Side-chain requirements of a minibinder against a Paenibacillus glycerophosphodiester phosphodiesterase family protein

A site that mixes nonpolar side chains, charged groups and exposed backbone poses a problem of compensation: a binder must cover the hydrophobic surface while replacing the hydrogen bonds that polar groups lose when water is displaced. This problem was examined for a glycerophosphodiester phosphodiesterase family protein from Paenibacillus, using a 66-residue minibinder. No binder was made or assayed, and all structures and outcomes were computed.

Target sequence: MKKPLVIGHRGSSGEAPENTLASFALAIEQGCDGVELDIHVTLDGHLVVCHDFRLDRTTDRKGTIARLTLEEIRKADAGSWFSGRFRGERVPLLVEVLDLIPDDRFINVEIKHSYGGGPRPDWWNCSGGGKHWTG

Starting binder: MRLKVRLLITIEARRPGSDRPQPLAVRMRDFDEDEIMRAVRILARNLRAAGFRPRMTMSFEPEDAR

Backbone model:
Amino acid sequence: MKKPLVIGHRGSSGEAPENTLASFALAIEQGCDGVELDIHVTLDGHLVVCHDFRLDRTTDRKGTIARLTLEEIRKADAGSWFSGRFRGERVPLLVEVLDLIPDDRFINVEIKHSYGGGPRPDWWNCSGGGKHWTG
Amino acid sequence: MRLKVRLLITIEARRPGSDRPQPLAVRMRDFDEDEIMRAVRILARNLRAAGFRPRMTMSFEPEDAR
């Protein structure tokens, strides 16, 4: 009989800080069949792993990810909010997670809106966005 | 009754030297067409810069199935 798949939501988020390499590594060590994670696009076009469109809840920094460069985001500590033993965890790049997870495990990714799925900011219109949206 | 759907992008990402493709399932909800195409281009750029060779297939899945 085939057993249900076990997918680590944002990694092993009950035992390590969500959406970090430590959390994903722990999920794999615990025998999960795969992981689920969330990504955002940075100001300079990189894909980083974080649930919220802001850094504030899960890091020691503040700010909207879409308005920060990768360099700025990578200065944040993404572990200490959860526990001091995870001090120094970084907001991962998507590609760092792809390198970490064995190729026989599932990776389920949700691409998040830059502003939490609300009205799109005016810069979408300046880049040629349609008239269907006025913010 | 209308079904709500979510865009699913299935990506067969393969690093050089690996015989096994790893399917990466990427989901988007409530993106318009221009945003979808931008997200796909950004995703492909990031994967290729890291040495992956992505192959992408787009489909839709029911949201209400969850």

In the starting model, the binder's second strand paired with the target's backbone at Ile107, Val109 and Ile111, while its helix lay against the target's Val41, Leu47 and Val95. Each round introduced substitutions into the reference, meaning the best binder up to that point.

1. As a variant of the reference, Q22K/A25P/F31Y was predicted to be a weaker binder. Proline has no amide hydrogen, and binder position 25 lost its backbone bond to the target's Ile107. Lys22 gained a salt bridge to target Asp103, but Tyr31 gave up the packing on target Ile111, Lys112 and His113, and the binder shifted. Interrupted strand pairing was a plausible cause.

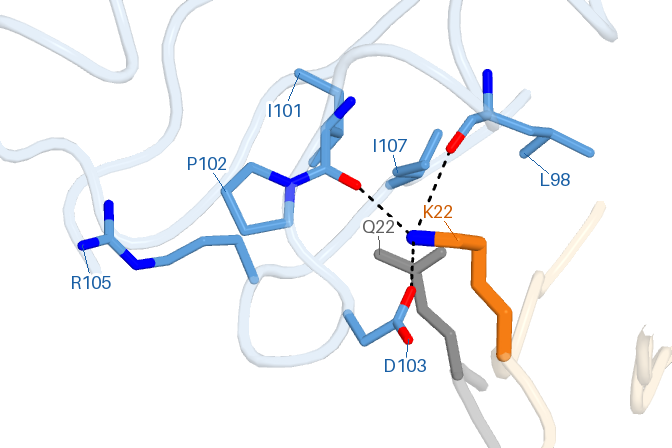
Q22K is shown near Leu98, Ile101 and Asp103, with the old side chain gray, the new one orange and target residues blue. Each close-up shows one of several predicted models, with close polar atoms joined by dashes; the description keeps to bonds found in a majority of the models.

2. Put simply, N46Q/A50E made the modelled binder stick far less tightly. In the binder's helix, Asn46 had hydrogen-bonded to the backbone of target Gly45 and Leu47; the longer glutamine kept only the Gly45 bond. Glu50 placed a charge against the target's nonpolar Val95. Either could have caused the accompanying displacement of the binder.

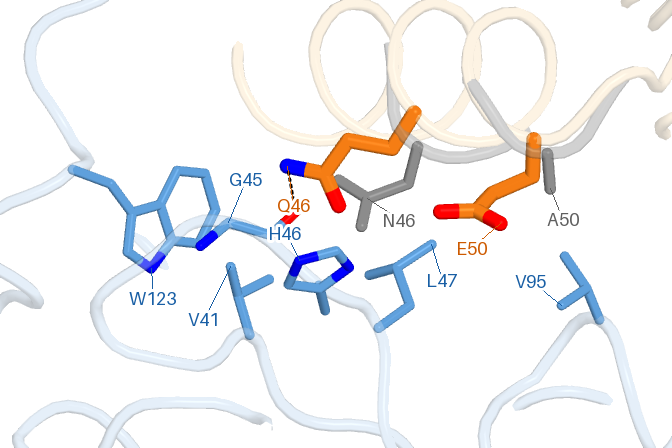
N46Q and A50E are shown near target Gly45, Leu47 and Val95, with the old binder laid onto the new pose.

3. For the complex, M28F/F31V was a predicted affinity-reducing change. Binder Phe28 rested on target Ile111 as methionine had, whereas the smaller Val31 no longer reached it. Binder Gln22 also lost its bonds to the target's backbone, so the cost may not have been local.

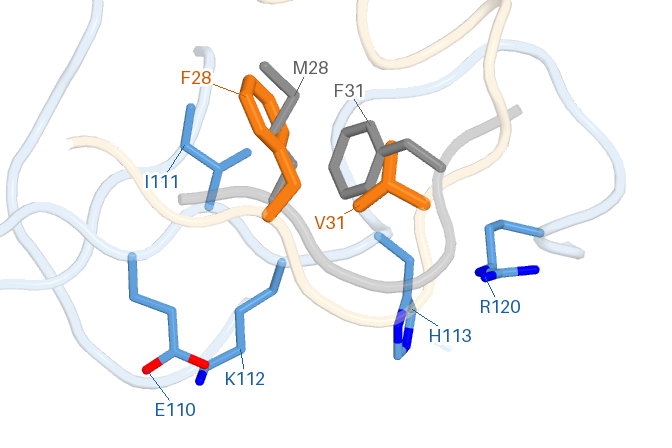
F31V and M28F are shown beside target Ile111, Lys112 and His113.

4. Binding was computed for R15A/R27L, which neither helped nor hurt appreciably. Leu27 kept the pairing with target Val109 and Ile111, which uses main-chain atoms. Ala15 gave up a salt bridge to target Asp99, perhaps offset by new ones elsewhere, including binder Asp32 with target Arg120.

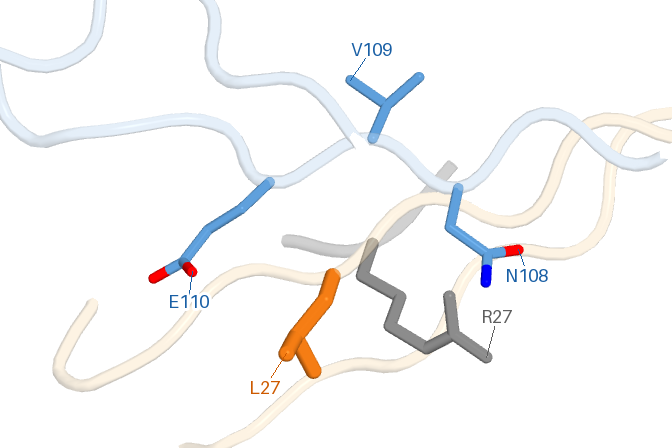
R27L is shown opposite target Asn108, Val109 and Glu110.

5. The P23T/F60M variant was predicted to bind more strongly and became the reference. Position 23, in the binder's second strand, only grazed target Ile107 before and after, and position 60, in the third, made no lasting contact. The binder moved, and its Gln22 now bonded to the backbone of target Ile101 instead of Pro102 and Arg105. Removing proline may have regularized the strand, but the contacts did not explain the gain.

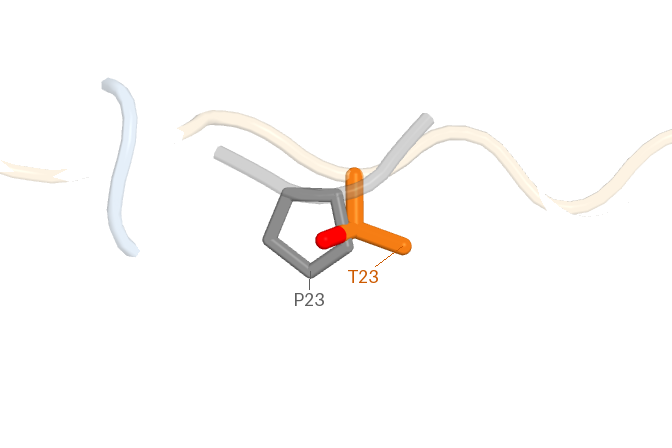
P23T is shown with no target residue close enough to be drawn.

6. With R20K/L24I/F31W, the binder was expected to stick about as tightly as before. Lys20 stayed against target Asp103, and Ile24 retained the nonpolar packing on target Leu98 and Ile107 while adding Val109. Trp31 lost steady contact, suggesting that this loop's packing on target Ile111 and His113 was dispensable.

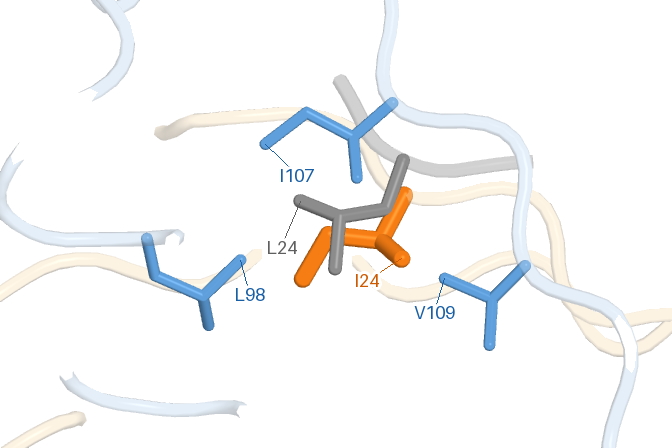
L24I is shown among target Leu98, Ile107 and Val109.

7. R14E/L24N/E35D reduced predicted affinity severely, leaving no reliable bound arrangement. Binder Arg14 had formed a salt bridge with target Asp99, which glutamate would repel, and asparagine would put a polar amide where Leu24 had covered target Leu98 and Ile107. Binder Glu35 had only brushed target Gly116, making the other substitutions likelier causes.

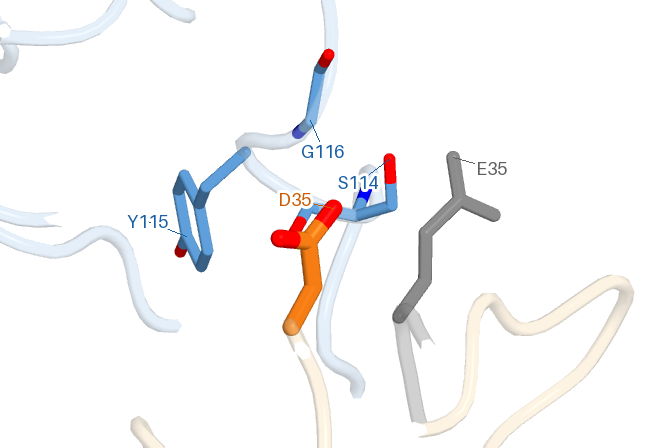
E35D is shown near target Ser114, Tyr115 and Gly116, with the variant laid onto the earlier design's pose.

8. Modelling of A25L/D30E indicated little effect on binding. Leu25 preserved the backbone bonds to target Ile107 and Val109, so this strand position evidently had room for a larger residue. In the binder's loop, Glu30 reached target Tyr115, where aspartate had made no stable contact, without evident benefit.

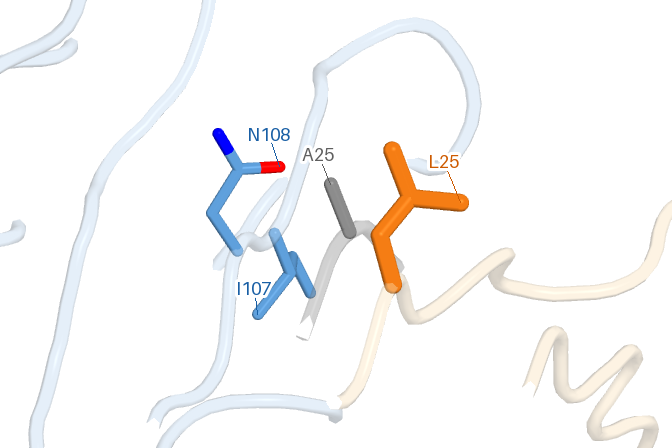
A25L is shown beside target Ile107 and Asn108.

9. Relative to the reference, L24F/A25K/V26L was predicted to be about equally effective. Binder Phe24 and Leu26 still covered the target's Leu98, Ile107, Val109 and Ile111 between them, and Lys25 maintained the strand pairing. Nonpolar character seemed to matter more than exact shape at positions 24 and 26.

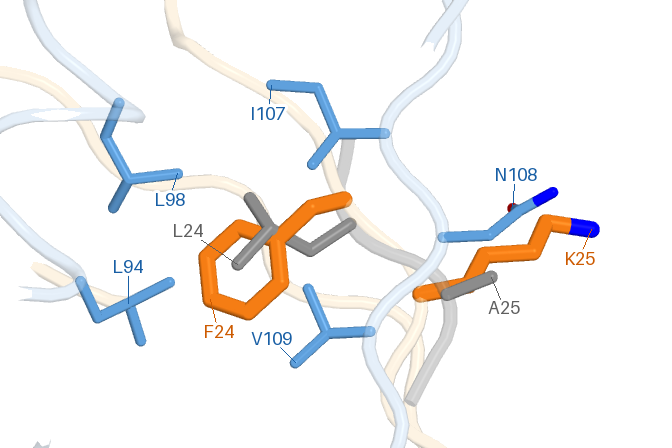
L24F and A25K are shown near target Leu98, Ile107 and Val109.

10. R14Y/Q22W/F31Q made the binder stick less tightly in the model. Tyr14 lost the salt bridge to target Asp99, and Gln31 kept only a glancing contact with target His113. Trp22 bonded to the backbone of target Leu98 and Ile101 but left Ile107, and the binder shifted. These effects could not be separated.

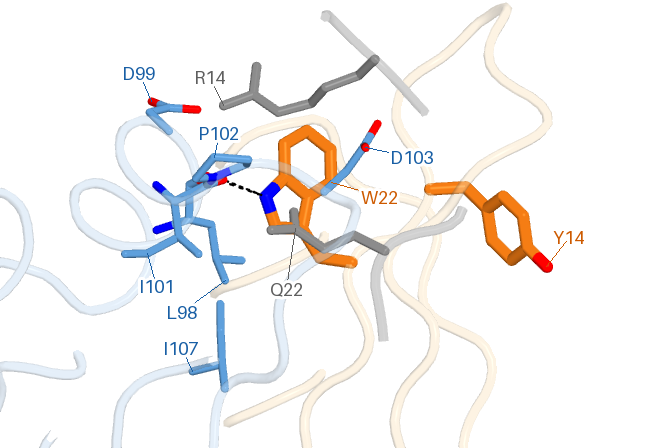
Q22W and R14Y are shown near target Leu98, Asp99, Ile101 and Asp103.

11. The A25V/V26H variant showed a large loss of predicted affinity, and could not be placed on the target with confidence. Since binder position 25 had accepted leucine and lysine, suspicion fell on histidine, whose polar ring replaced a valine seated on target Val109 and Ile111.

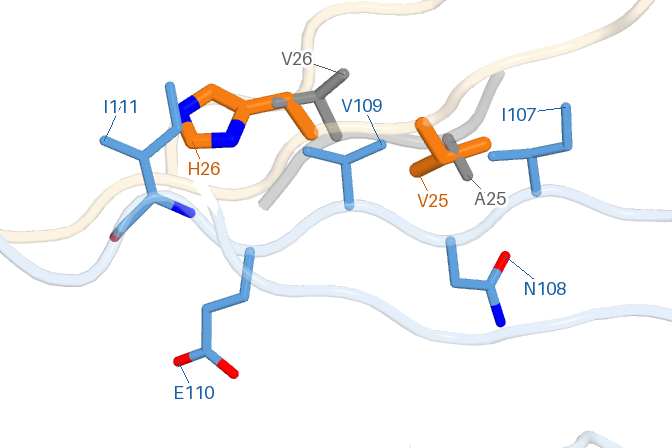
V26H and A25V are shown along target Ile107 to Ile111, with the variant laid onto the earlier design's pose.

12. When binding was computed for R27K/N46L, it was badly hurt. Lys27 retained both charge and strand pairing. Binder Leu46 still touched target Leu47, but its hydrocarbon side chain could not reproduce asparagine's bonds to the backbone of target Gly45 and Leu47, the more probable source of the loss.

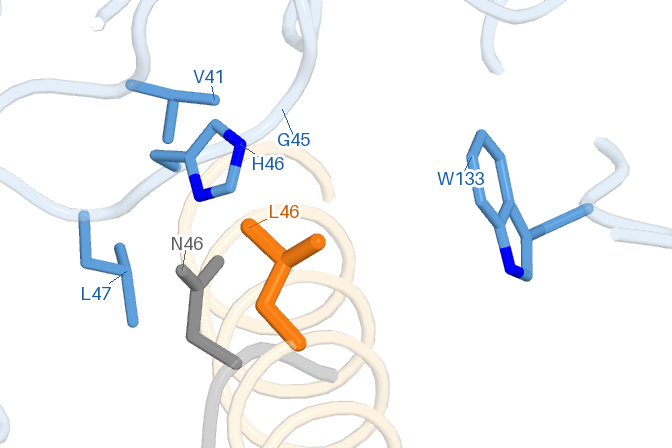
N46L is shown against target Gly45, His46 and Leu47.

13. R15N/Q22V/A50F gave a weaker predicted binder than the reference. Val22 lost the bond to target Ile101 and the packing on Ile107, and Asn15 lost a marginal contact with target Asp99. Phe50 added target Trp133 to its contact with Val95, but any benefit was apparently outweighed.

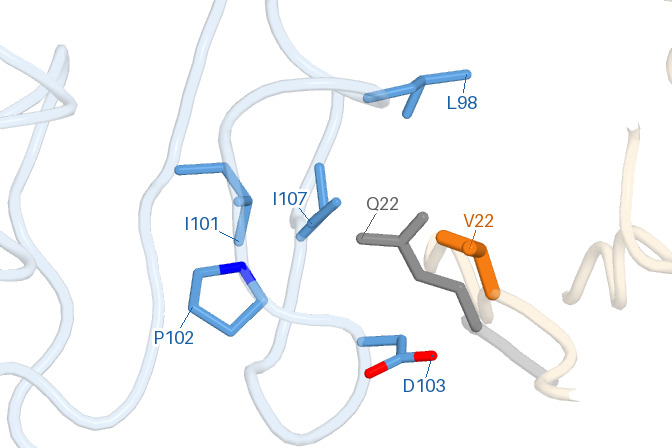
Q22V is shown near target Ile101, Asp103 and Ile107.

14. With Q22F/M28E/N46L, the binder was expected to stick much less tightly, and no dependable complex emerged. The substitutions removed the side chains that had bonded to the backbone of target Ile101, Gly45 and Leu47, and put a charge where binder Met28 had lain on target Ile111. Each was a credible liability.

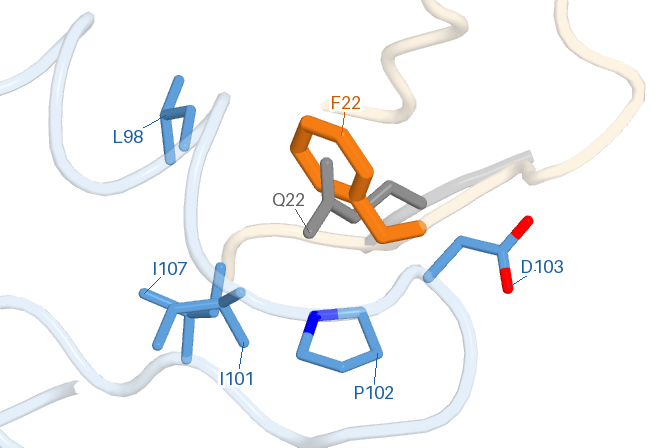
Q22F is shown near target Leu98, Ile101 and Asp103, with the variant laid onto the earlier design's pose.

15. Q22K/D30E/F52Y was a predicted affinity-enhancing change and became the reference. Lys22 bonded to the backbone of target Leu98 and Ile101 and formed a salt bridge with Asp103. Binder Tyr52 kept its ring on target Leu98 and added a hydrogen bond to Asp99, while Glu30 merely skimmed target His113 and Ser114. The new polar pairings probably drove the gain, which also suggested that Q22K's companions had been responsible in round 1.

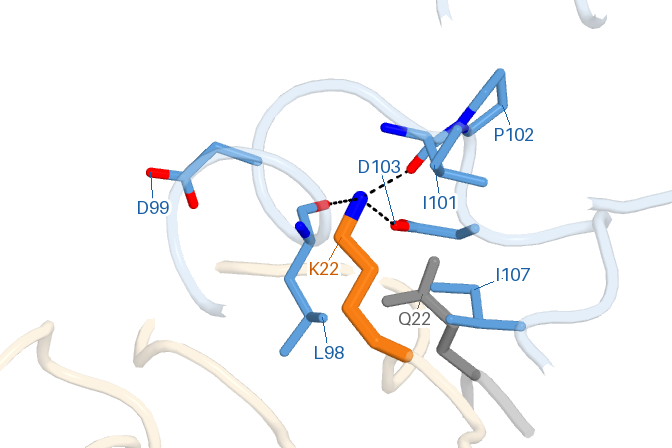
Q22K is shown with target Leu98, Asp99, Ile101 and Asp103.

16. Evaluation of R27V/D32T indicated that it hurt predicted binding. Binder Val27 preserved the backbone bonds to target Val109 and Ile111, and loop position 32 had no persistent contact as either residue. The contacts offered no explanation.

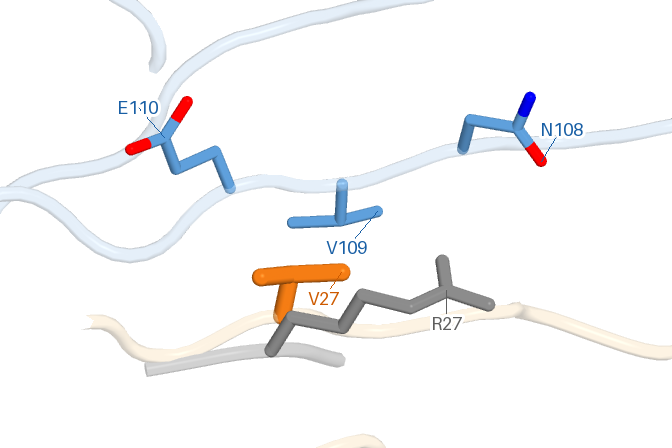
R27V is shown opposite target Asn108, Val109 and Glu110.

17. As a variant of the reference, E30S/N46M was predicted to be a much weaker binder. Ser30 altered only a marginal contact near target His113. Binder Met46 stayed on target Leu47 but lost the bonds to the Gly45 and Leu47 backbone, again implicating the removal of asparagine.

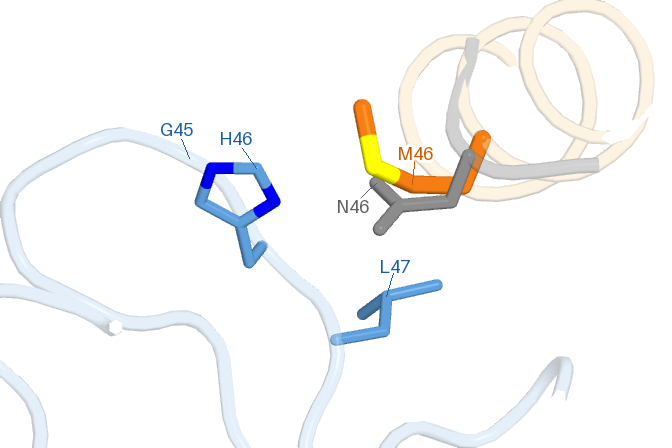
N46M is shown against target Gly45, His46 and Leu47.

18. A25L/R27V/A39Q left the modelled binder sticking much as before. Strand pairing survived, and Gln39 in the binder's helix packed on target Ile111, which alanine had scarcely reached. The binder shifted, and its Arg38 left target Trp124. Valine at position 27 was thus tolerable in this combination.

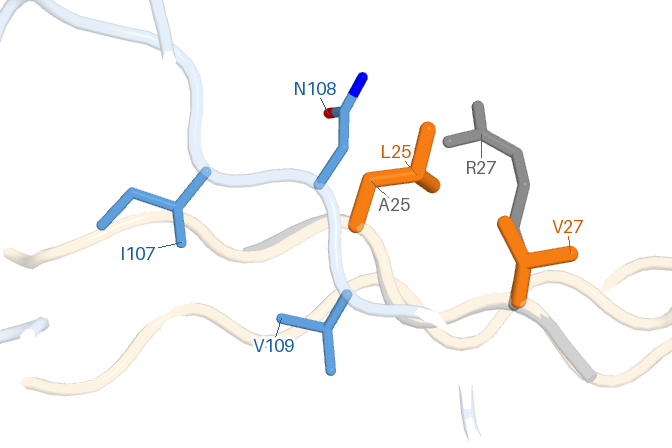
R27V and A25L are shown along target Ile107, Asn108 and Val109, with the old binder laid onto the new pose.

The best design was that of round 15, carrying P23T, F60M, Q22K, D30E and F52Y. It was predicted to bind far better than the starting binder, with a confidently modelled interface.

Final binder: MRLKVRLLITIEARRPGSDRPKTLAVRMREFDEDEIMRAVRILARNLRAAGYRPRMTMSMEPEDAR

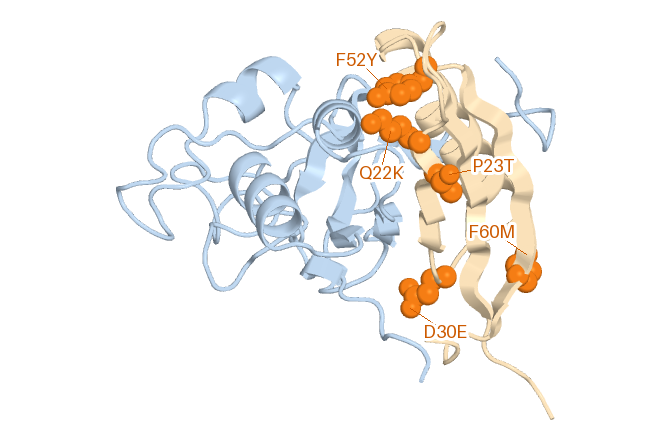
The whole final complex is shown with the target pale blue, the binder pale orange and side chains that differ from the start as orange spheres.

The predictions favored a binder that paired its strand with target Ile107, Val109 and Ile111 through positions 25 and 27, where side chains could vary provided the backbone bonds survived. Nonpolar residues were favored at binder positions 24, 26 and 28, covering those same target residues and Leu98. Asparagine appeared especially important at binder position 46, where its short amide bonded to the backbone of target Gly45 and Leu47; every variant replacing it fared far worse. Near the target's acidic Asp99 and Asp103, the preferred design offered Tyr52 and Lys22, combining packing with polar bonds.

The predictions argued against proline in the paired strand, polar or charged residues on the hydrophobic patch, an acid facing target Asp99, and nonpolar or aromatic residues at binder position 22. Because substitutions were always made together, these individual assignments remained inferences.